An antibody against a Bacillus DUF5776 domain

The residue to watch on this target is a lysine. It sits in a loop between two strands, and our starting antibody closes around it with both chains. The target is a DUF5776 domain-containing protein from an unclassified Bacillus, possibly just one domain of it. Every structure and every change in binding here comes from a computational model, and nothing is measured.

Here is the target: MPGSWINPQNNTSAKTPSTFLIRVKATELWYYNNSDWNAREGTAKKGDVFTVVDTLTVNGSKMYELKSGAYITANPKYVEIV

And here is the starting antibody Fv: VH: QVQLQQPGAELVQPGTSVRLSCKASGYTSTRPYLHWVKQRPGQGLEWIGEINLSNGKPNYNEKFKTKATLTVDKSSSTAYMQLSSLTSEDSAVYYCTRLSLKHDGFKYWGQGTLVTVSA VL: DIQMTQSPASLSASVGETVTITCRASGNIFNLLAWYQQKQGKSPQLLVYNTNSLADGVPSRFSGSESGTQYSLKINSLQPEDFGSYYCQHAVLDRFTFGSGTKLELK

Modelled complex:
Amino acid sequence: MPGSWINPQNNTSAKTPSTFLIRVKATELWYYNNSDWNAREGTAKKGDVFTVVDTLTVNGSKMYELKSGAYITANPKYVEIV
Amino acid sequence: QVQLQQPGAELVQPGTSVRLSCKASGYTSTRPYLHWVKQRPGQGLEWIGEINLSNGKPNYNEKFKTKATLTVDKSSSTAYMQLSSLTSEDSAVYYCTRLSLKHDGFKYWGQGTLVTVSA
Amino acid sequence: DIQMTQSPASLSASVGETVTITCRASGNIFNLLAWYQQKQGKSPQLLVYNTNSLADGVPSRFSGSESGTQYSLKINSLQPEDFGSYYCQHAVLDRFTFGSGTKLELK
Repeated sequence: MPGSWINPQNNTSAKTPSTFLIRVKATELWYYNNSDWNAREGTAKKGDVFTVVDTLTVNGSKMYELKSGAYITANPKYVEIV
Repeated sequence: QVQLQQPGAELVQPGTSVRLSCKASGYTSTRPYLHWVKQRPGQGLEWIGEINLSNGKPNYNEKFKTKATLTVDKSSSTAYMQLSSLTSEDSAVYYCTRLSLKHDGFKYWGQGTLVTVSA
Repeated sequence: DIQMTQSPASLSASVGETVTITCRASGNIFNLLAWYQQKQGKSPQLLVYNTNSLADGVPSRFSGSESGTQYSLKINSLQPEDFGSYYCQHAVLDRFTFGSGTKLELK
């Protein structure tokens, strides 16, 4: 059935907003004051729990937006959903 | 550093409405939420609700859902809380507050606005 | 909503004593618990976040801890400036609840 060519689009922004908790797995992990991997603000520690309010893609890597207004990596090597 | 500026006092009559303001400054990035807290004289702290400063979407404590209306003016970086149908139960100090970027604690507090509802 | 039961409502103590204030959560709050000090006529000030992390500038005589769903603020060797009101508060997802408060008074 021709006529329906859909390019699977890069999903670079938030979907339907949802909130969930993450816990930091890394001993120390940067958090950011903007959706920019160069906007380092400080570090979180292993066991810290945050509320995620959005998921973004920044330069090809996923980033969580936190309720506090900070941003942190979504990489499951460094954080886990709880 | 984050600063939250509130007027010091509002004197209002029963049955009317009042709109309280909270002007935020000192941020270089978008902060997603501003929170409001009530404290009656000699009483504890009560969370009223929060508003997403990016999209203006509020989330209320159910107790305050019909009393308070939260809005934001992004152009002036000012959040507002309107309190309706005022009674003596509404006489209180009202704080605006924000989380630290670092964790879940309310690190930044306005000075509070004392609302006095007088007959 | 998760309830926070704070105790005691009031506490009298002398300078130099060690006191403990507790909050019990009615459900899992993932250690997302804060403690605040409020002096008469002032805004609340954050003391402890994430159960046991001291906020900047808070003296080390303050400490937070947990056991199960019970959370504690301990103040070692009370100083005159420590008298005032104390509140716990949880913040899980989109819910925020303060404890009822503890008034710490000079004996």

Numbering runs sequentially along each chain. That lysine is target Lys67, which forms a salt bridge with heavy-chain Glu50 and lies against heavy-chain Tyr33 and Leu99 and light-chain Phe96. Each round mutates the best design so far, which I call the parent sequence.

We begin with heavy-chain Tyr33Phe + Leu101Tyr and light-chain Ala55Glu. Tyr33, in CDR-H1, touches target Val53 and Lys67. Leu101, in CDR-H3, lies against target Glu41, Gly69 and Ala70, with a backbone hydrogen bond to target Ser68. Ala55 makes no lasting contact. If these mutations go in, the target is predicted to find the antibody a looser partner, so we drop them. Phe33 keeps its contacts and Glu55 makes none. Tyr101 loses target Glu41, but we cannot single out a culprit.

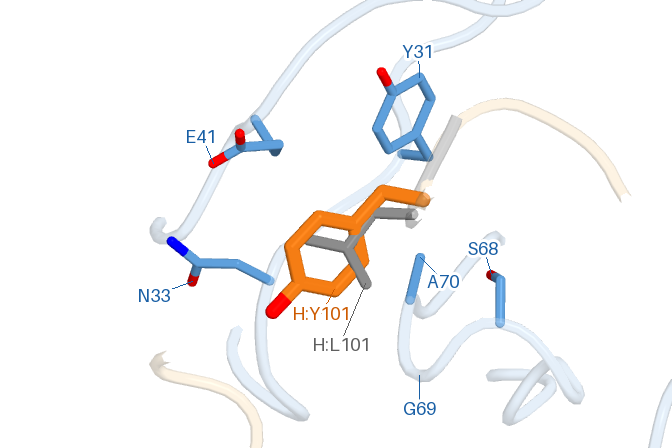
Heavy-chain Leu101Tyr near target Glu41, Ser68, Gly69 and Ala70, with the old side chain gray, the new one orange and the target blue. Throughout, dashed lines are the polar contacts of just the one model drawn; a bond that most other predictions lack is treated as absent in the text.

Round two is heavy-chain Ser29Gly + Leu101Phe and light-chain Leu93Ile. Ser29 grazes target Asn33, Leu101 sits as before, and Leu93, in CDR-L3, covers target Thr19, Phe20 and Leu21. As I read the model, this is a loss for binding, and the parent sequence stays. Gly29 lets go, yet Phe101 adds target Tyr31, Tyr32 and Asn33, and Ile93 gains a backbone hydrogen bond to target Lys67. The contacts do not explain this one.

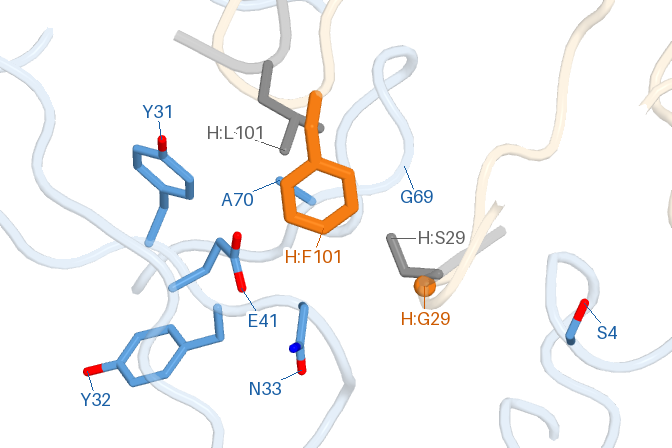
Heavy-chain Leu101Phe + Ser29Gly near target Tyr31, Tyr32, Asn33 and Glu41.

Next comes heavy-chain Leu99Met + Leu101Val, changing the CDR-H3 leucines that lie along target Lys67 through Ala70. Placed in the parent sequence, the pair shifts predicted binding very unfavorably and is discarded. Met99 loses target Ser68, and Val101 loses target Glu41 and Gly69. Valine is probably too short to cover this surface, though methionine may share the blame.

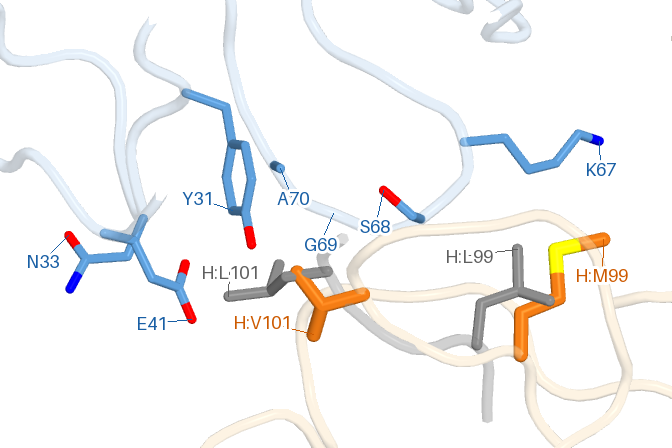
Heavy-chain Leu101Val + Leu99Met near target Glu41, Ser68, Gly69 and Ala70.

Round four is heavy-chain Tyr33Phe + Asn52Arg. Tyr33 rests on target Val53 and Lys67, while Asn52, in CDR-H2, has no stable contact. In our computational screen, the pair is predicted to strengthen binding, and it becomes the parent sequence. Phe33 touches what tyrosine did. Arg52 forms salt bridges with target Asp54 and Glu65 and hydrogen-bonds to the backbone of target Val53. A long, positive side chain reaching an acidic patch is the likely explanation.

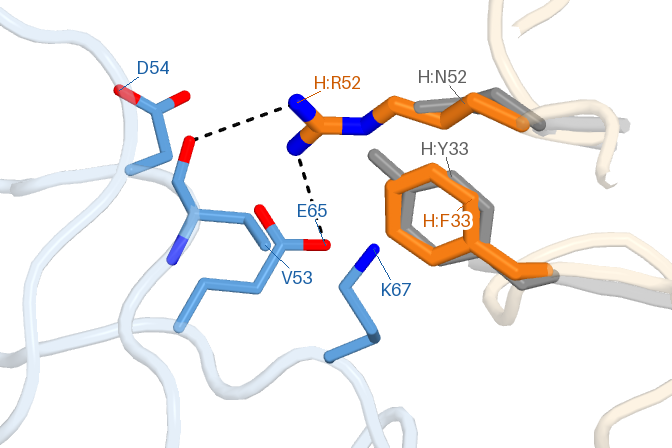
Heavy-chain Tyr33Phe + Asn52Arg with target Val53, Asp54, Glu65 and Lys67.

Now take heavy-chain Arg52His + Leu99Ile and light-chain Val92Gln. Arg52 holds that acidic patch, Leu99 touches target Lys67 and Ser68, and Val92 skims target Leu21. With these built in, the target is expected to find a looser partner, so we keep the parent sequence. Ile99 preserves its contacts and Gln92 settles against target Leu21, but His52 only brushes target Glu65. Histidine is shorter and mostly neutral, so I suspect the lost salt bridges.

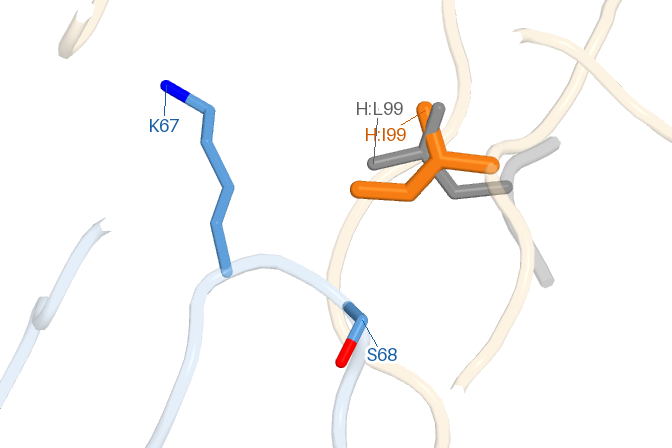
Heavy-chain Leu99Ile beside target Lys67 and Ser68.

Round six is heavy-chain Lys57Glu + Leu101Tyr. Lys57, in CDR-H2, has no regular partner, and Leu101 covers target Glu41, Gly69 and Ala70. The way I see it, this is a predicted non-event for binding, and we leave it behind. Glu57 grazes target Lys15, and Tyr101 adds target Asn33. The antibody also shifts on the target, which makes individual effects hard to read.

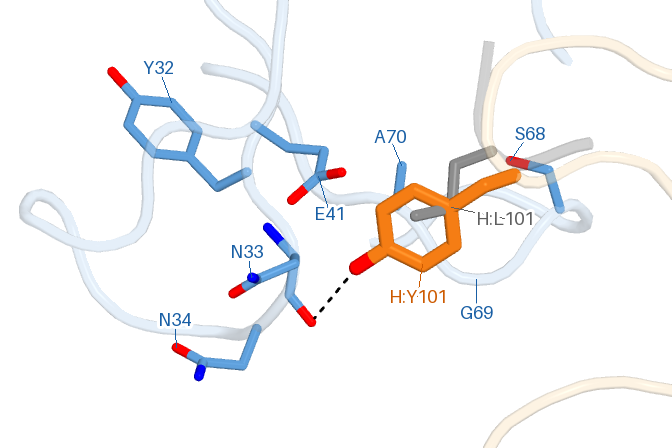
Heavy-chain Leu101Tyr near target Asn33, Glu41, Gly69 and Ala70.

Then we have heavy-chain Arg31Lys + Ser54Lys. Arg31, in CDR-H1, lies against target Asn33 and hydrogen-bonds to the backbones of that residue and target Gly69. Ser54 has no steady contact. In the parent sequence, the pair leaves computed binding about where it was and is not kept. Lys31 loses those contacts, while Lys54 forms salt bridges with target Asp54 and Glu65. Perhaps the effects cancel, or perhaps heavy-chain Arg52 already satisfies that patch.

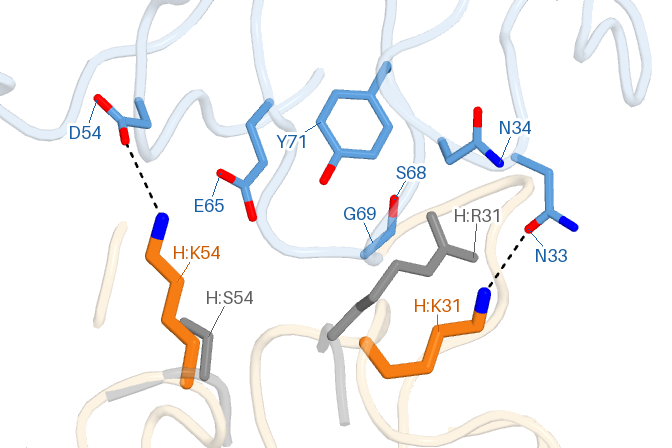
Heavy-chain Arg31Lys + Ser54Lys near target Asn33, Asp54, Glu65 and Gly69.

Round eight is heavy-chain Leu101Tyr + Asp104Gln and light-chain Phe30Tyr. Leu101 has its familiar contacts, Asp104 in CDR-H3 just reaches target Thr51, and Phe30 in CDR-L1 covers target Leu21 and Val49. Our screen predicts stronger binding, and all three are carried forward. Tyr101 adds target Asn33, and Tyr30 trades target Val49 for Val82. Gln104 hydrogen-bonds to both the side chain and backbone of target Thr51. Glutamine is longer than aspartate and can donate hydrogen bonds, which plausibly suits an exposed strand.

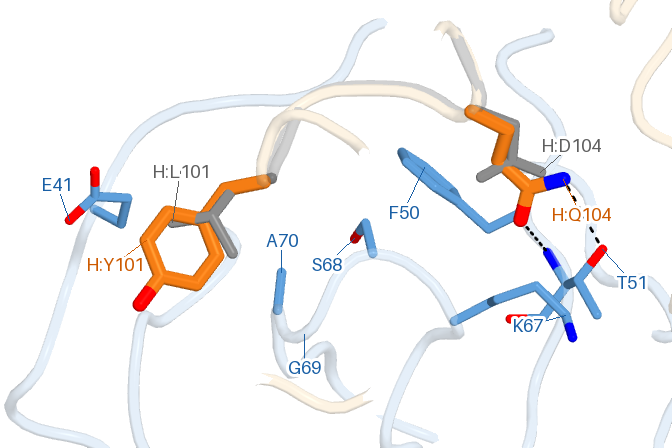
Heavy-chain Leu101Tyr + Asp104Gln near target Glu41, Phe50, Thr51 and Ala70.

Next are heavy-chain Lys107Ala and light-chain Ser53Asn, in CDR-H3 and CDR-L2. Neither old residue holds a steady contact in this parent sequence. If we make both, the target is predicted to find an essentially unchanged partner, so we move on without them. Ala107 stays clear and Asn53 only brushes target Lys45, so little seems to be at stake.

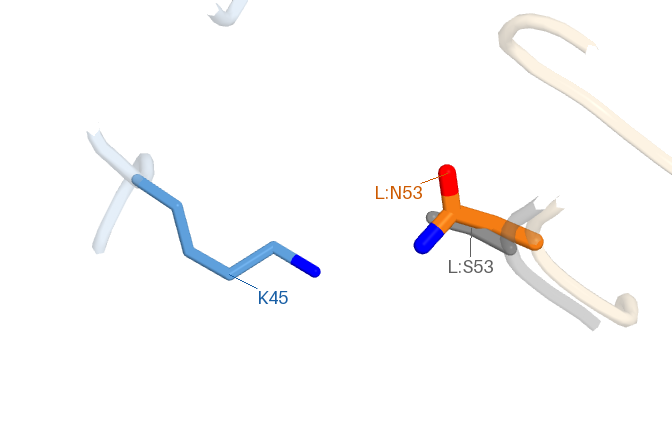
Light-chain Ser53Asn beside target Lys45.

Round ten is light-chain Tyr30Phe + Leu93Met. Tyr30 touches target Leu21 and Val82. Leu93 covers target Thr19 through Leu21, with a backbone hydrogen bond to target Thr51. I read the prediction as a non-event for binding, and the parent sequence stands. Phe30 regains target Val49, and Met93 reproduces the contacts of leucine. This greasy patch apparently accepts similar hydrophobic side chains and has little need of the hydroxyl.

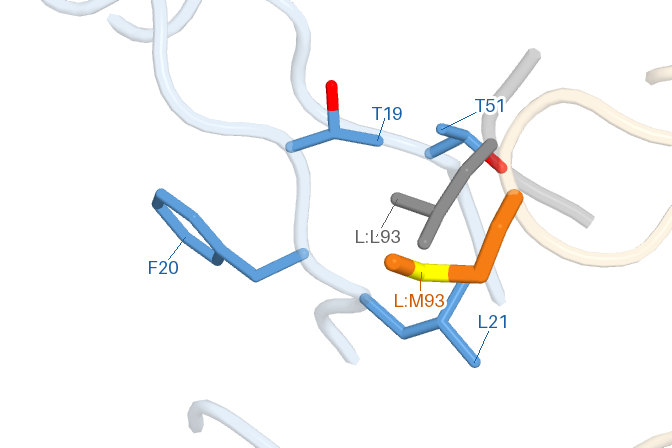
Light-chain Leu93Met against target Thr19, Phe20, Leu21 and Thr51.

Now consider heavy-chain Arg31Lys and light-chain Asp94Leu + Phe96Trp. Arg31 currently has no lasting contact. In CDR-L3, Asp94 hydrogen-bonds to target Thr19 and forms a salt bridge with target Lys67, which Phe96 also touches. Placed in the parent sequence, these shift modelled binding unfavorably and are dropped. Lys31 gains a hydrogen bond to target Tyr71, and Trp96 stays on the lysine. But Leu94 cannot make the polar interactions of aspartate, and heavy-chain Gln104 loses its hydrogen bonds to target Thr51. Either loss could be responsible.

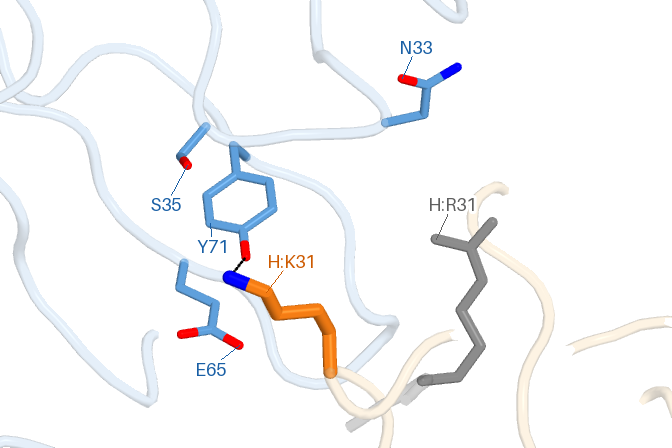
Heavy-chain Arg31Lys near target Asn33 and Tyr71.

Round twelve is heavy-chain Tyr101Leu and light-chain Leu32Val. Tyr101 spans target Asn33, Glu41, Gly69 and Ala70, and Leu32, in CDR-L1, touches target Val49. The screen predicts roughly unchanged binding, so the parent sequence remains. Leu101 gives up only target Asn33, and Val32 keeps its contact. Both smaller side chains seem to cover what matters.

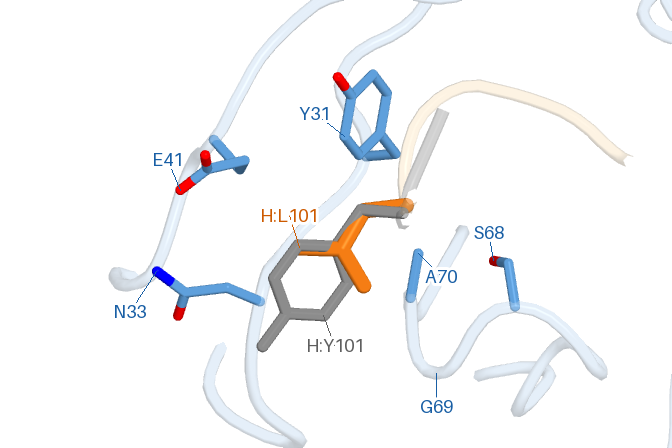
Heavy-chain Tyr101Leu near target Asn33, Glu41, Gly69 and Ala70.

We turn to heavy-chain Pro32Tyr + Phe33Gln. Pro32 skims target Ser68 and Gly69, and Phe33 rests on target Val53 and Lys67. With this pair, the target is expected to find much the same partner, and we do not adopt it. Tyr32 still only skims the loop, while Gln33 keeps target Lys67 and loses Val53. That suggests the ring at heavy-chain position 33 is not essential.

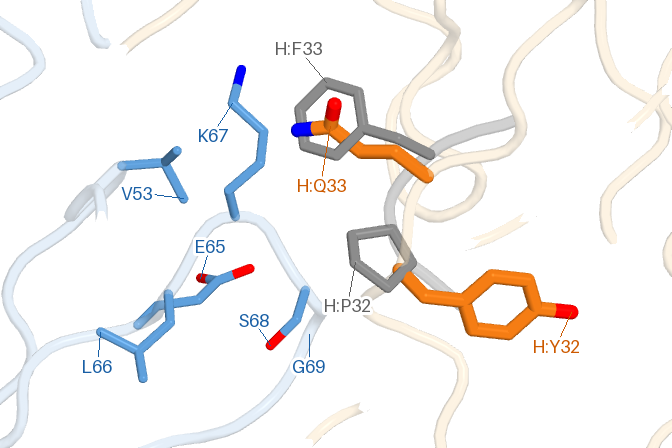
Heavy-chain Phe33Gln + Pro32Tyr near target Val53, Lys67, Ser68 and Gly69.

Round fourteen is heavy-chain Arg31Lys + Pro32Gly. Again, Arg31 has no stable partner and Pro32 lightly touches target Ser68 and Gly69. The way I see it, this is a predicted gain for binding, and it becomes the parent sequence. Lys31 hydrogen-bonds to target Asn34 and lies against target Tyr71, while Gly32 makes only glancing contacts. Arg31Lys brought no overall gain in its earlier combinations, so glycine may free the loop to position the lysine, though nothing isolates that effect.

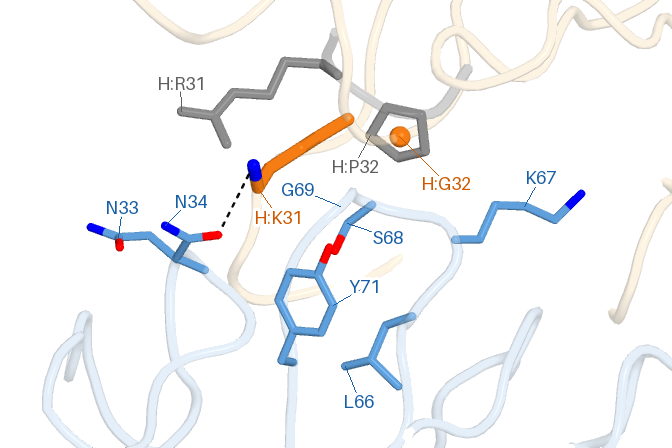
Heavy-chain Arg31Lys + Pro32Gly near target Asn34, Ser68, Gly69 and Tyr71.

Next is heavy-chain Phe33Met + Arg52Trp. Phe33 touches target Val53 and Lys67, and Arg52 engages target Val53, Asp54 and Glu65. In the parent sequence, the pair shifts predicted binding sharply for the worse and is discarded. Met33 loses target Val53 but gains a backbone hydrogen bond to target Lys67. Trp52 keeps only its packing on target Val53, and heavy-chain Tyr101 loses its bond to target Ser68. Since glutamine was tolerated at position 33, the missing positive charge is the likelier cause.

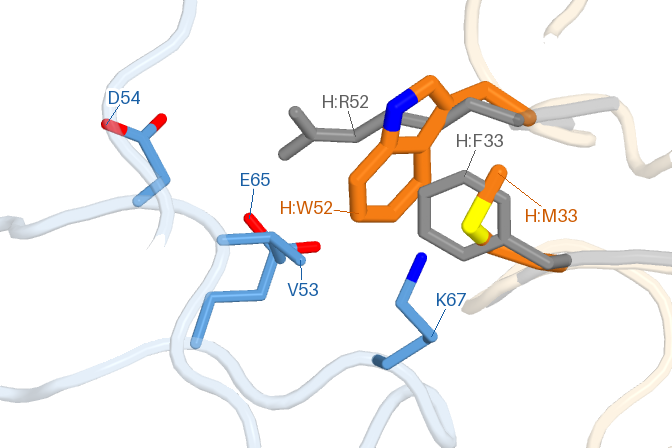
Heavy-chain Arg52Trp + Phe33Met with target Val53, Asp54, Glu65 and Lys67.

Round sixteen is light-chain Leu32Asp + Ser53Ile. Leu32 sits on target Val49, and Ser53 now hydrogen-bonds to target Lys45. Our screen predicts weaker binding, so neither is kept. Asp32 puts a charge against a hydrophobic residue, where valine was tolerated, and Ile53 loses the hydrogen bond. Light-chain Tyr30 also slips off target Val49, and heavy-chain Tyr101 again loses its bond to target Ser68. Both mutations could contribute.

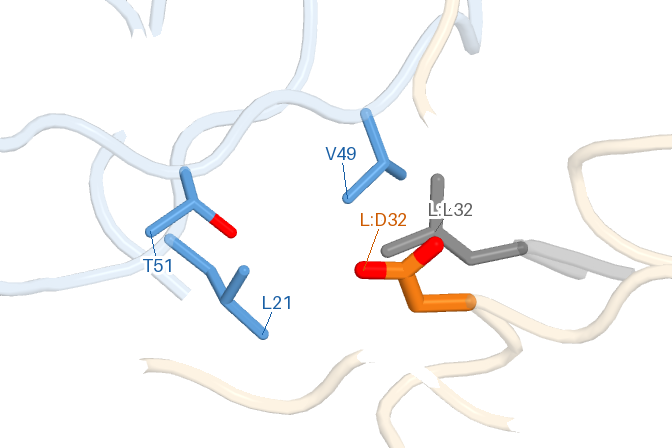
Light-chain Leu32Asp near target Leu21, Val49 and Thr51.

Then come heavy-chain Tyr101Leu and light-chain Tyr30Phe. Tyr101 covers target Asn33, Glu41 and Ser68 through Ala70, and Tyr30 covers target Leu21, Val49 and Val82. If both are reverted, the target is predicted to find a virtually unchanged partner, and the parent sequence stays. Leu101 covers less but keeps its backbone hydrogen bond, and Phe30 keeps everything. This points to heavy-chain Asp104Gln as the main source of the gain in round eight.

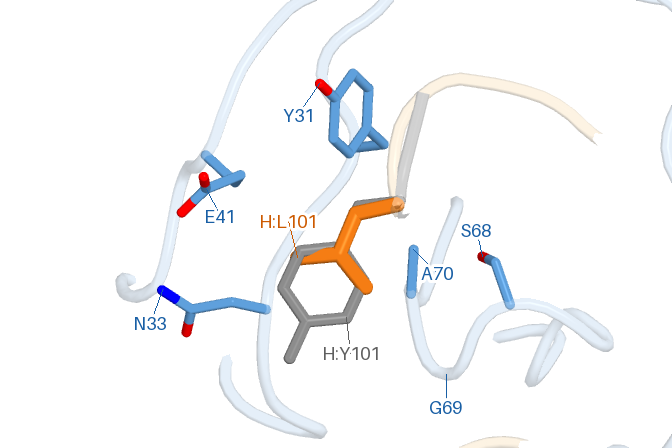
Heavy-chain Tyr101Leu near target Asn33, Glu41, Ser68 and Ala70.

Round eighteen is heavy-chain Ser100Asn and light-chain Tyr30Gly. Ser100 grazes target Ser68, and Tyr30 lies across target Leu21, Val49 and Val82. I read this as a loss for computed binding, and we set it aside. Asn100 grazes the same residue, but Gly30 loses the whole patch. Light-chain Leu93 also loses its bond to target Thr51, and Phe96 leaves target Lys67. The ring probably helps seat the light chain.

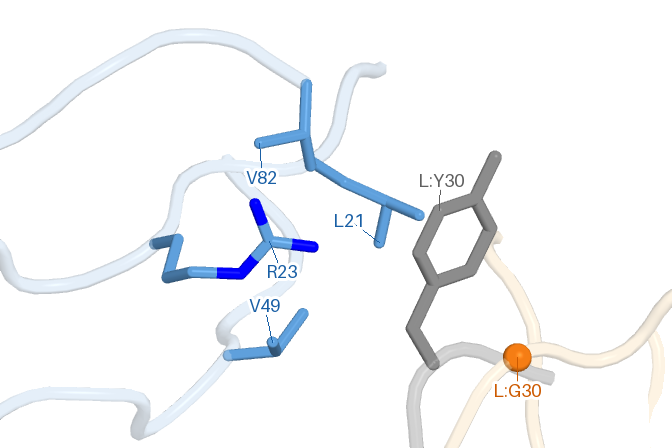
Light-chain Tyr30Gly near target Leu21, Arg23, Val49 and Val82.

The best design overall is therefore the one from round fourteen. It carries heavy-chain Arg31Lys + Pro32Gly + Tyr33Phe + Asn52Arg + Leu101Tyr + Asp104Gln and light-chain Phe30Tyr. It is predicted to bind far better than the start, with a confidently modelled interface.

Here is its sequence: VH: QVQLQQPGAELVQPGTSVRLSCKASGYTSTKGFLHWVKQRPGQGLEWIGEIRLSNGKPNYNEKFKTKATLTVDKSSSTAYMQLSSLTSEDSAVYYCTRLSYKHQGFKYWGQGTLVTVSA VL: DIQMTQSPASLSASVGETVTITCRASGNIYNLLAWYQQKQGKSPQLLVYNTNSLADGVPSRFSGSESGTQYSLKINSLQPEDFGSYYCQHAVLDRFTFGSGTKLELK

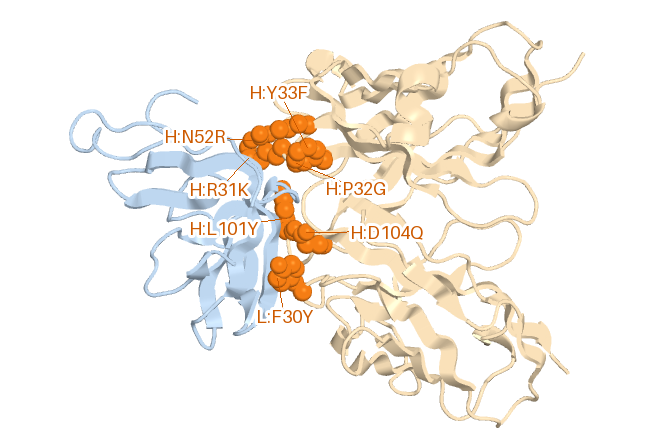
The final complex, with the target pale blue, the antibody pale orange and the side chains that differ from the start as orange spheres.

So what does this target want? The predictions favor arginine at heavy-chain 52, facing target Asp54 and Glu65, and glutamine at heavy-chain 104, hydrogen-bonding to target Thr51. They favor lysine at heavy-chain 31 together with glycine at 32, reaching target Asn34 and Tyr71. Around target Lys67, the best design retains heavy-chain Glu50 and Leu99 and light-chain Asp94 and Phe96. Heavy-chain 101 can be leucine or tyrosine, with its backbone bonded to target Ser68. Over the hydrophobic strand surface, the predictions favor an aromatic ring at light-chain 30 and nonpolar side chains at light-chain 32 and 93.

They argue against losing the charge at heavy-chain 52, shortening heavy-chain 101 to valine, removing the ring at light-chain 30, charging light-chain 32 or making light-chain 94 nonpolar. Each of those comes from a combination of mutations, so each warning is an inference.